The target is a DUF1844 domain-containing protein from Glycomyces, or possibly one domain of it. Its site is a largely hydrophobic surface of helices, edged by charged side chains and loops.

Target sequence: METPKAEYPELDQLADAITTLAGARHRIPLTQLLRETALNVLILSRIATNRLPDKLRKDDVEAAADHLVTQLRHAAWELPPPPTELPGPPQ

The binder is a helical miniprotein of 94 residues that starts as: SDLEKAKELLKKLFDLGEELIDDDEVTEEEINEKLGEVKREIVNELGPDYKPMMIILVYAVLAIVMMSKAAPEYKEVFKEILEEVREIAEKALN

Predicted complex (target, then binder):
């Protein structure tokens, strides 16, 4: 297959995001980092649910990912530091 | 060097992710605590060239581990996803 991007779009999205950050030499604003992180969690959720046969497990996996996305988006908006030194998973 | 430290922390992060997926007794609080320790090392030890990428990878591993606990009978699926993300990250360091 000569068009791997069309065949595996979620993995290609993730690889592009990670590669772009590996090449970045400038500070990335914290809000942008949190937004990119939330997007990557959603991509991972789709990769995972596409591999599960059971609708209930798909829903449970999506709920776990959505909870983390919600926490990351709230951190980008409100910016309280987590127990670590960087804004991470909100409370 | 920064690159060598990043590779060392990458190995530590993904090895921990696999251990956490396999650990049927670990709690969400313990998962956050252990991955938070790795995030703290990244923040303290890496400069701006690798720090953003490694922070996103901590949350990618956190997400994979947390999703694995929502579907524990499918842990092998999540270990495969973890390995695929590890391969992407290793390629991106070079």
């Amino acid at each position: 297959m000569e068009t791997p991007k069309a065949e595996y779009p979620e993995l290609d999205q993730l690889a592009d995001a990670i590669t772009t950050l590996a090449g970045a030499r400038h500070r990335i604003p914290l809000t942008q980092l949190l937004r990119e992180t939330a997007l990557n969690v959603l991509i991972l959720s789709r990769i995972a649910t596409n591999r599960l046969p059971d609708k209930l497990r798909k829903d449970d996996v999506e709920a776990a990912a959505d909870h983390l996305v919600t926490q990351l988006r709230h951190a980008a908006w409100e910016l309280p530091p987590p127990p670590t030194e960087l804004p991470g998973p909100p409370q | 060097s920064d690159l060598e430290k990043a590779k060392e922390l990458l190995k530590k992060l993904f090895d921990l992710g696999e251990e956490l997926i396999d650990d049927d007794e670990v709690t969400e609080e313990e998962i956050n605590e252990k991955l938070g320790e790795v995030k703290r090392e990244i923040v303290n030890e890496l400069g701006p060239d690798y720090k953003p990428m490694m922070i996103i990878l901590v949350y990618a591993v956190l997400a994979i581990v947390m999703m694995s606990k929502a579907a524990p009978e499918y842990k092998e699926v999540f270990k495969e996803i973890l390995e695929e993300v590890r391969e992407i990250a290793e390629k991106a360091l070079n």

All structures and binding effects here are computed rather than measured, however believable they seem. Each design adds mutations to the parent sequence, meaning the best binder so far.

What comes of alanine in place of Lys39, isoleucine in place of Val43 and leucine in place of Ala70? Lys39 rests on target Leu86, Val43 grazes target Glu85, and Ala70 sits against target Asp60 and Val61.

Prediction: The design underperforms in silico and is dropped. Neither Ala39 nor Ile43 holds a steady contact, while Leu70 trades target Val61 for Ala64. Binder Met67 loses target Ala65, so the bulkier leucine may shift their shared helix, though the other mutations could contribute.

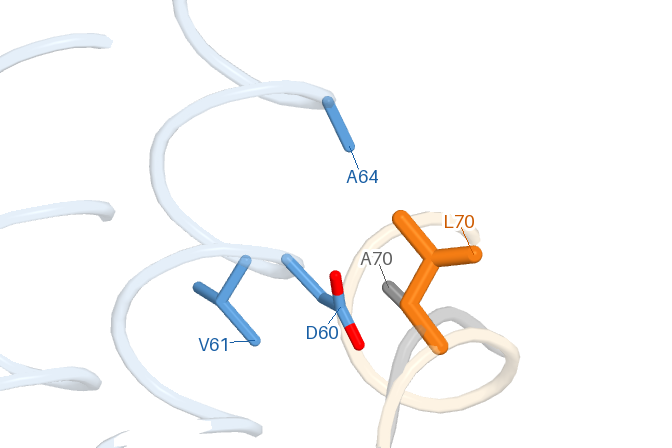
Leucine in place of Ala70 beside target Asp60, Val61 and Ala64, with the old side chain gray, the new one orange and target residues blue. In every panel, a dashed line is a polar contact in that particular model; the discussion ignores those that don't recur across predictions.

How does the binder fare with glutamate in place of Asp49, glutamine in place of Glu73 and glycine in place of Glu84? Asp49 skims the target around Ala22 and Arg25. Glu73 forms a salt bridge with target Arg57, close to the like-charged Asp54, and Glu84 forms one with target Arg51.

Prediction: The predicted effect is strongly negative, and the parent sequence stays. No reliable bound arrangement emerges. Removing the charged partners of both arginines is a plausible cause, and glycine may also weaken the binder's fourth helix.

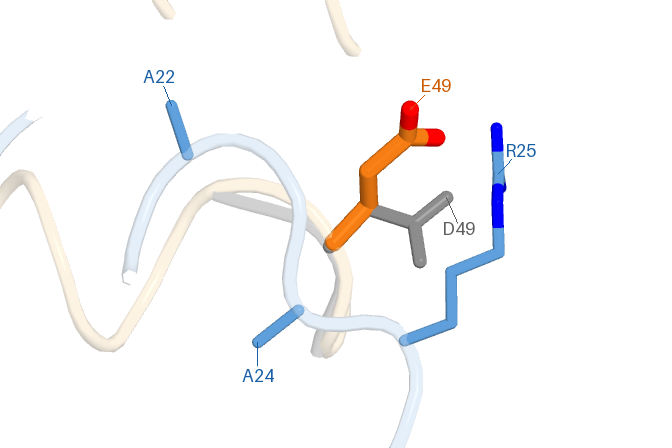
Glutamate in place of Asp49, overlaid on the parent pose near target Ala22, Ala24 and Arg25.

What about isoleucine in place of Pro48, alanine in place of Met67 and phenylalanine in place of Glu73? Pro48 brushes target Ala24, Met67 nestles among target Leu44, Ser45, Ala48, Val61 and Ala65, and Glu73 pairs with target Arg57.

Prediction: These mutations are expected to hurt badly and are discarded. The binder cannot be placed with confidence. Alanine would probably leave the methionine's pocket hollow, and phenylalanine cannot form a salt bridge, but their effects are not separated.

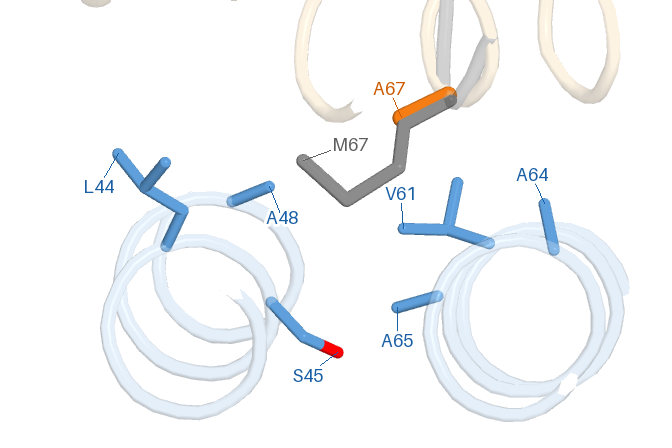
Alanine in place of Met67, overlaid on the parent pose among target Leu44, Ser45, Ala48, Val61, Ala64 and Ala65.

What follows from tyrosine in place of Asn44, asparagine in place of Ala60 and phenylalanine in place of Ala63? Asn44 has no lasting contact, Ala60 just reaches target Leu44, and Ala63 lies against target Val41.

Prediction: The combination underperforms in silico and is set aside. Tyr44 stays unengaged, Asn60 meets target Leu44, and Phe63 spreads across target Val41, Leu44, Ser45, Ala64, Ala65 and Leu68. However, binder Met67 loses target Leu44 and Ser45, and binder Leu62 loses target Leu68. The ring seems to gain its contacts by displacing its neighbors.

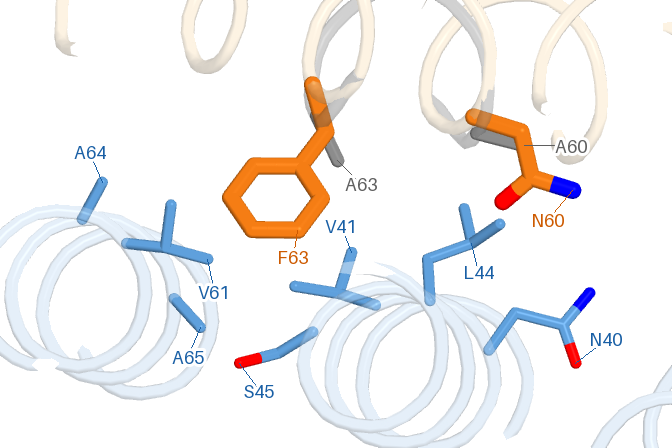
Phenylalanine in place of Ala63 and asparagine in place of Ala60, with target residues including Val41, Leu44 and Ser45.

What happens with serine in place of Leu57, glycine in place of Ala60 and tyrosine in place of Phe78? Leu57 leans on target Ile18, Ala60 grazes target Leu44, and Phe78 covers target Ala48.

Prediction: The predicted effect is negative, so the parent sequence stands. Ser57 loses its contact, Gly60 still only grazes target Leu44, and Tyr78 merely skims target Ala48, Leu52 and Val61. Hydroxyl groups may suit these nonpolar patches poorly, and glycine may loosen the third helix.

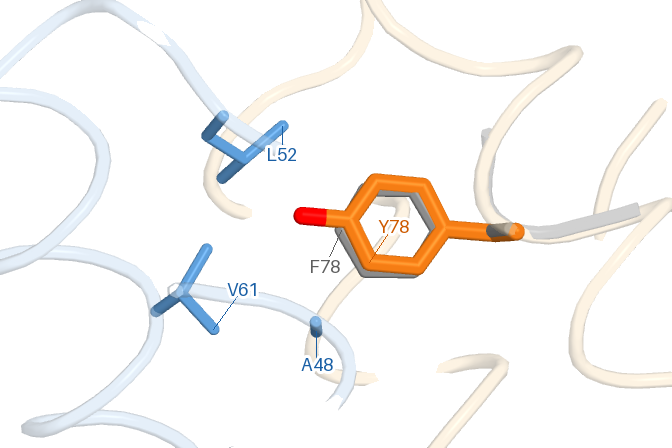
Tyrosine in place of Phe78 beside target Ala48, Leu52 and Val61.

How do histidine in place of Asn44, tryptophan in place of Tyr74 and tryptophan in place of Glu80 play out? Asn44 has no steady partner, Tyr74 lies in a loop against target Leu52, Pro53 and Arg57, and Glu80 brushes target Arg51.

Prediction: This design underperforms severely in silico and is not kept. Its position on the target is uncertain. Tryptophan may be too bulky at position 74, although there are no modelled contacts to confirm this or to clear the other mutations.

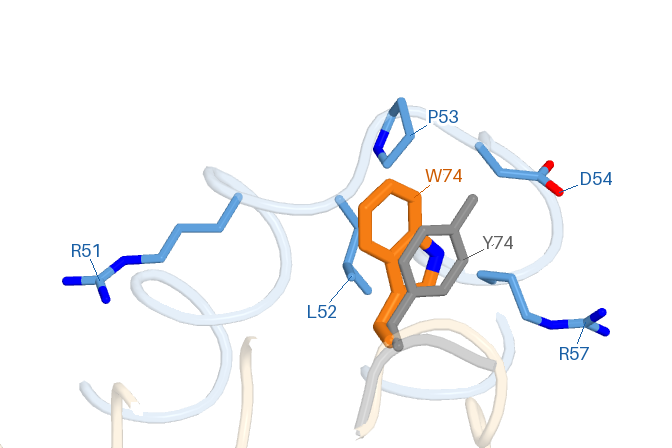
Tryptophan in place of Tyr74, overlaid on the parent pose near target Arg51, Leu52, Pro53, Asp54 and Arg57.

What is the effect of histidine in place of Lys39, glutamine in place of Arg40 and leucine in place of Glu84? Lys39 touches target Leu86, Arg40 skims target Thr84, and Glu84 pairs with target Arg51.

Prediction: The set is expected to hurt greatly, leaving the parent sequence unchanged. Again no dependable pose results. Leucine, like glycine earlier, cannot offer target Arg51 a negative charge, which suggests that the salt bridge matters, though both designs carry other mutations.

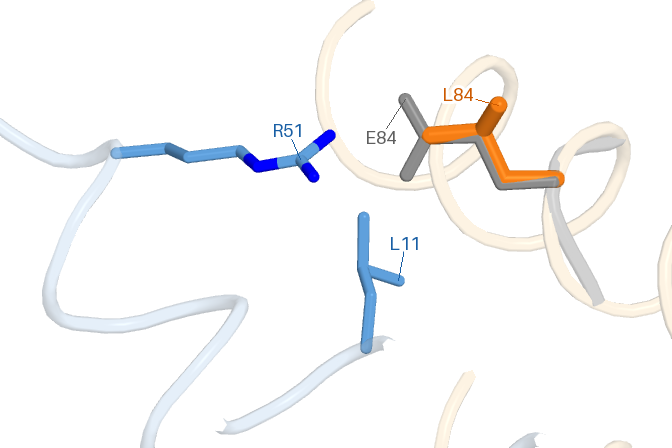
Leucine in place of Glu84, overlaid on the parent pose near target Leu11 and Arg51.

What comes of histidine in place of Pro52, phenylalanine in place of Met53 and glutamine in place of Leu62? All lie in the third helix, with Pro52 on target Ile28, Met53 on target Ile18, Leu21 and Ala22, and Leu62 on target Leu68.

Prediction: The design outperforms in silico and becomes the parent sequence. His52 settles on target Leu33, Phe53 keeps target Ile18 and Ala22, and Gln62 retains target Leu68. Replacing proline may relax the helix, but the contacts alone do not explain the gain.

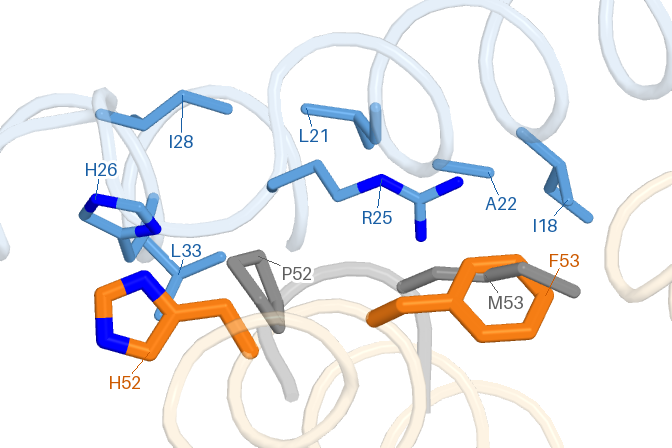
Histidine in place of Pro52 and phenylalanine in place of Met53, with target residues including Ile18, Leu21, Ala22, Ile28 and Leu33.

How does the binder fare with phenylalanine in place of Lys39, glutamine in place of His52 and serine in place of Ile56? Lys39 now lacks a steady contact, His52 touches target Leu33, and Ile56 meets target Leu21 and Leu33.

Prediction: The predicted effect is positive, and all three mutations carry forward. Gln52 keeps target Leu33 and hydrogen-bonds to the backbone of target Ile28. Phe39 finds no partner and Ser56 makes only glancing contact, while binder Phe53 gains target Leu21 and binder Phe78 gains target Val61. The flexible amide may anchor the target's loop, though its share is not isolated.

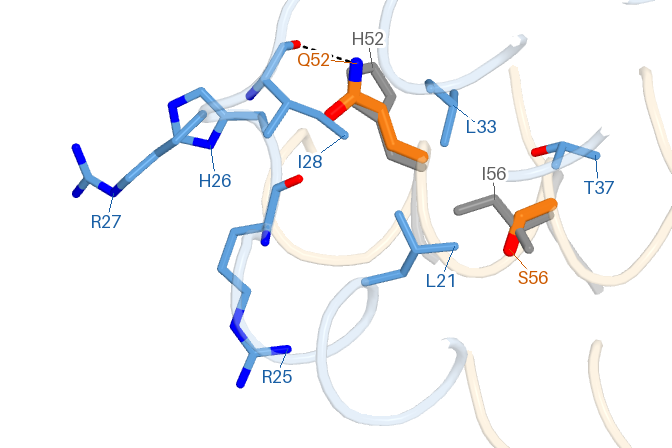
Glutamine in place of His52 and serine in place of Ile56, with target residues including Leu21, Ile28, Leu33 and Thr37.

What about methionine in place of Phe53, tryptophan in place of Phe78 and glutamine in place of Glu80? Phe53 covers target Ile18, Leu21 and Ala22, Phe78 meets target Ala48 and Val61, and Glu80 grazes target Arg51.

Prediction: The predicted effect is about neutral, and the parent sequence stays. Met53 and Gln80 reproduce the old contacts. Trp78 adds target Leu52, but binder Val77 loses it and binder Tyr74 loses target Arg57, so gains and losses may cancel.

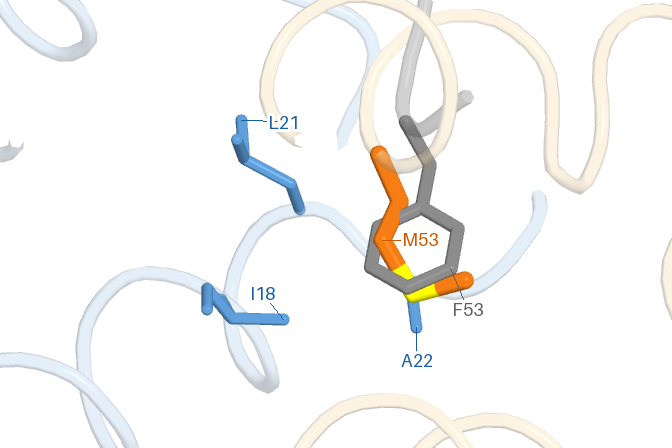
Methionine in place of Phe53 beside target Ile18, Leu21 and Ala22.

What does histidine in place of Tyr74 do alone? The tyrosine lies against target Leu52, Pro53 and Arg57.

Prediction: The design roughly ties in silico and is not adopted. His74 keeps target Leu52 and Pro53 but lets go of Arg57, suggesting that a smaller ring supplies the packing that matters here.

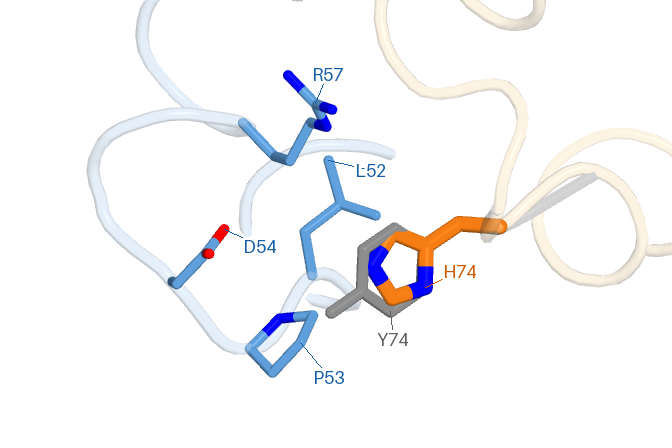
Histidine in place of Tyr74 beside target Leu52, Pro53, Asp54 and Arg57.

What happens with leucine in place of Ala63? The alanine's methyl group sits against target Val41, in the middle of the interface.

Prediction: This mutation is expected to hurt substantially and is rejected. Leu63 adds target Leu44, Ala65 and Leu68, yet binder Met67 loses target Leu44, binder Gln62 loses target Leu68, and binder Phe53 loses target Leu21. As with phenylalanine, a larger side chain here probably wedges the helices apart.

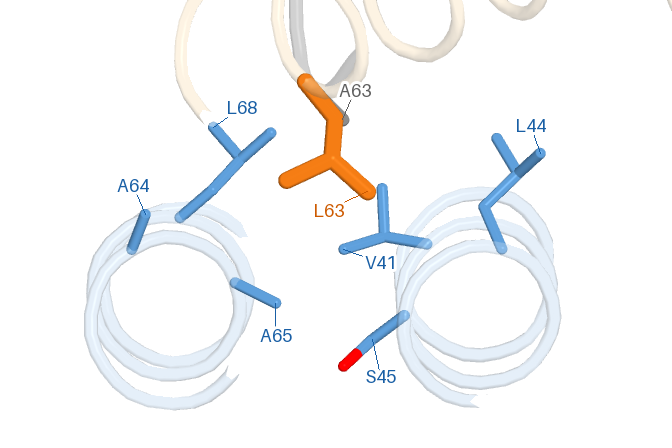
Leucine in place of Ala63 among target Val41, Leu44, Ser45, Ala64, Ala65 and Leu68.

How does proline in place of Ala70 play out? The alanine ends the third helix, touching target Asp60 and Val61.

Prediction: Little change is expected, and alanine remains. Pro70 holds only target Asp60. Proline often disrupts helices, but it may cost little where the chain is already turning into a loop.

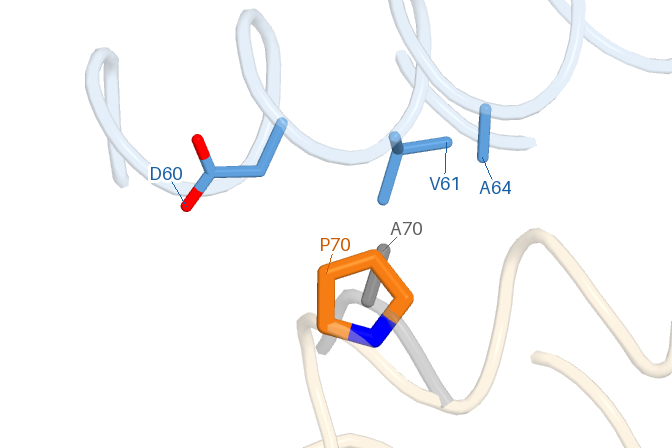
Proline in place of Ala70 beside target Asp60, Val61 and Ala64.

What follows from tryptophan in place of Pro48? The proline, at the start of the third helix, now rests on target His26.

Prediction: The mutation is expected to help and joins the parent sequence. Trp48 extends along target Arg25, His26 and Arg27, and binder Gln52 gains a hydrogen bond to the backbone of target His26. The broad indole suits arginine and histidine side chains and probably steadies this loop.

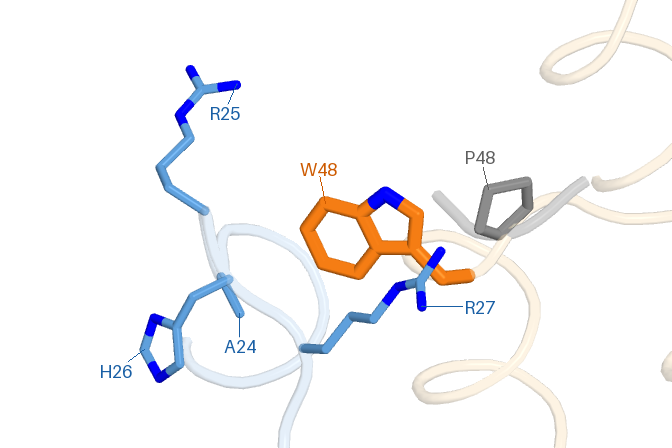
Tryptophan in place of Pro48 beside target Ala24, Arg25, His26 and Arg27.

With Trp48 present, what does histidine in place of Tyr74 do? The tyrosine still touches target Leu52, Pro53 and Arg57.

Prediction: The result is again about level in silico, so tyrosine stays. His74 retains target Leu52 and Pro53, supporting the idea that the ring's contact with Arg57 is dispensable.

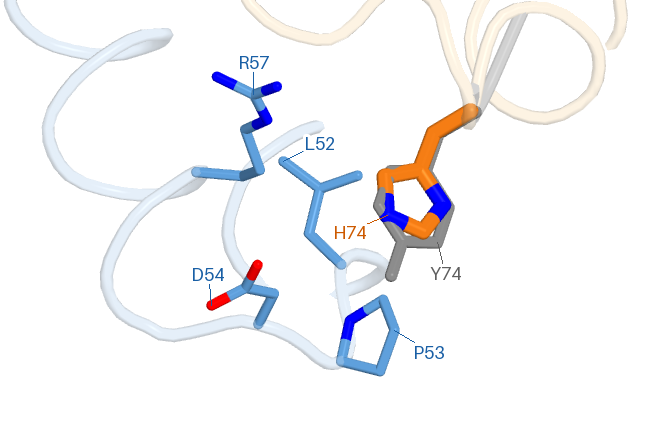
Histidine in place of Tyr74, with target Leu52, Pro53, Asp54 and Arg57.

What is the effect of lysine in place of Leu57? The leucine leans on target Ile18.

Prediction: It is expected neither to help nor to hurt appreciably, and leucine is retained. Lys57 still meets target Ile18, and binder Ser56 gains a hydrogen bond to target Thr37. Lysine's long hydrocarbon stem can probably stand in for leucine, as the short serine cannot.

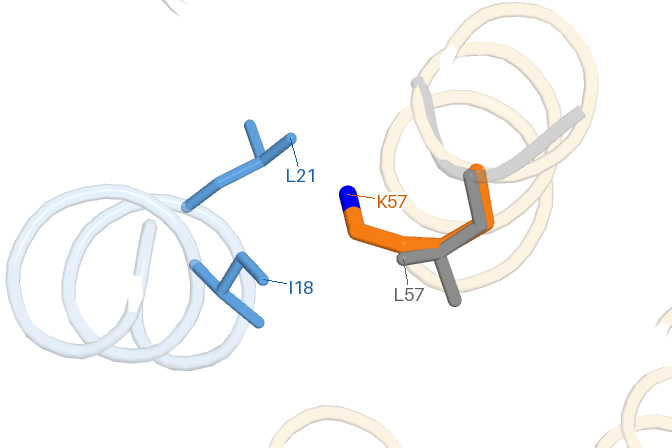
Lysine in place of Leu57 beside target Ile18 and Leu21.

The best design carries Phe39, Trp48, Gln52, Phe53, Ser56 and Gln62. It far outperforms the starting binder in silico, and its interface is modelled with confidence.

Final sequence: SDLEKAKELLKKLFDLGEELIDDDEVTEEEINEKLGEVFREIVNELGWDYKQFMISLVYAVQAIVMMSKAAPEYKEVFKEILEEVREIAEKALN

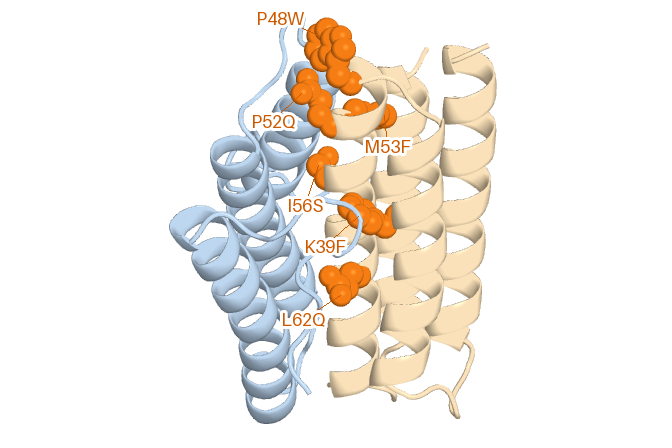
The whole final complex, with the target pale blue, the binder pale orange and side chains that differ from the start as orange spheres.

The predictions favor a binder whose third and fourth helices lie closely against the target's hydrophobic face. At the center, they favor a small Ala63 against target Val41 and a long, nonpolar Met67 in the neighboring pocket. At the loop from target Arg25 to Ile28, they favor a broad aromatic at binder position 48, the only gain traced to a single mutation, alongside Gln52 bonding to the backbone. Acidic Glu73 and Glu84 appear worth keeping opposite target Arg57 and Arg51, although, like Met67, they are only ever mutated in combination.

Other binder positions look more tolerant: phenylalanine or methionine at 53, leucine or lysine at 57, alanine or proline at 70, tyrosine or histidine at 74, and phenylalanine or tryptophan at 78. The clearest thing to avoid is bulk at position 63, where added contacts come at the expense of neighbors. With less certainty, the predictions also disfavor shrinking Met67, removing the salt bridges or enlarging the ring at position 74.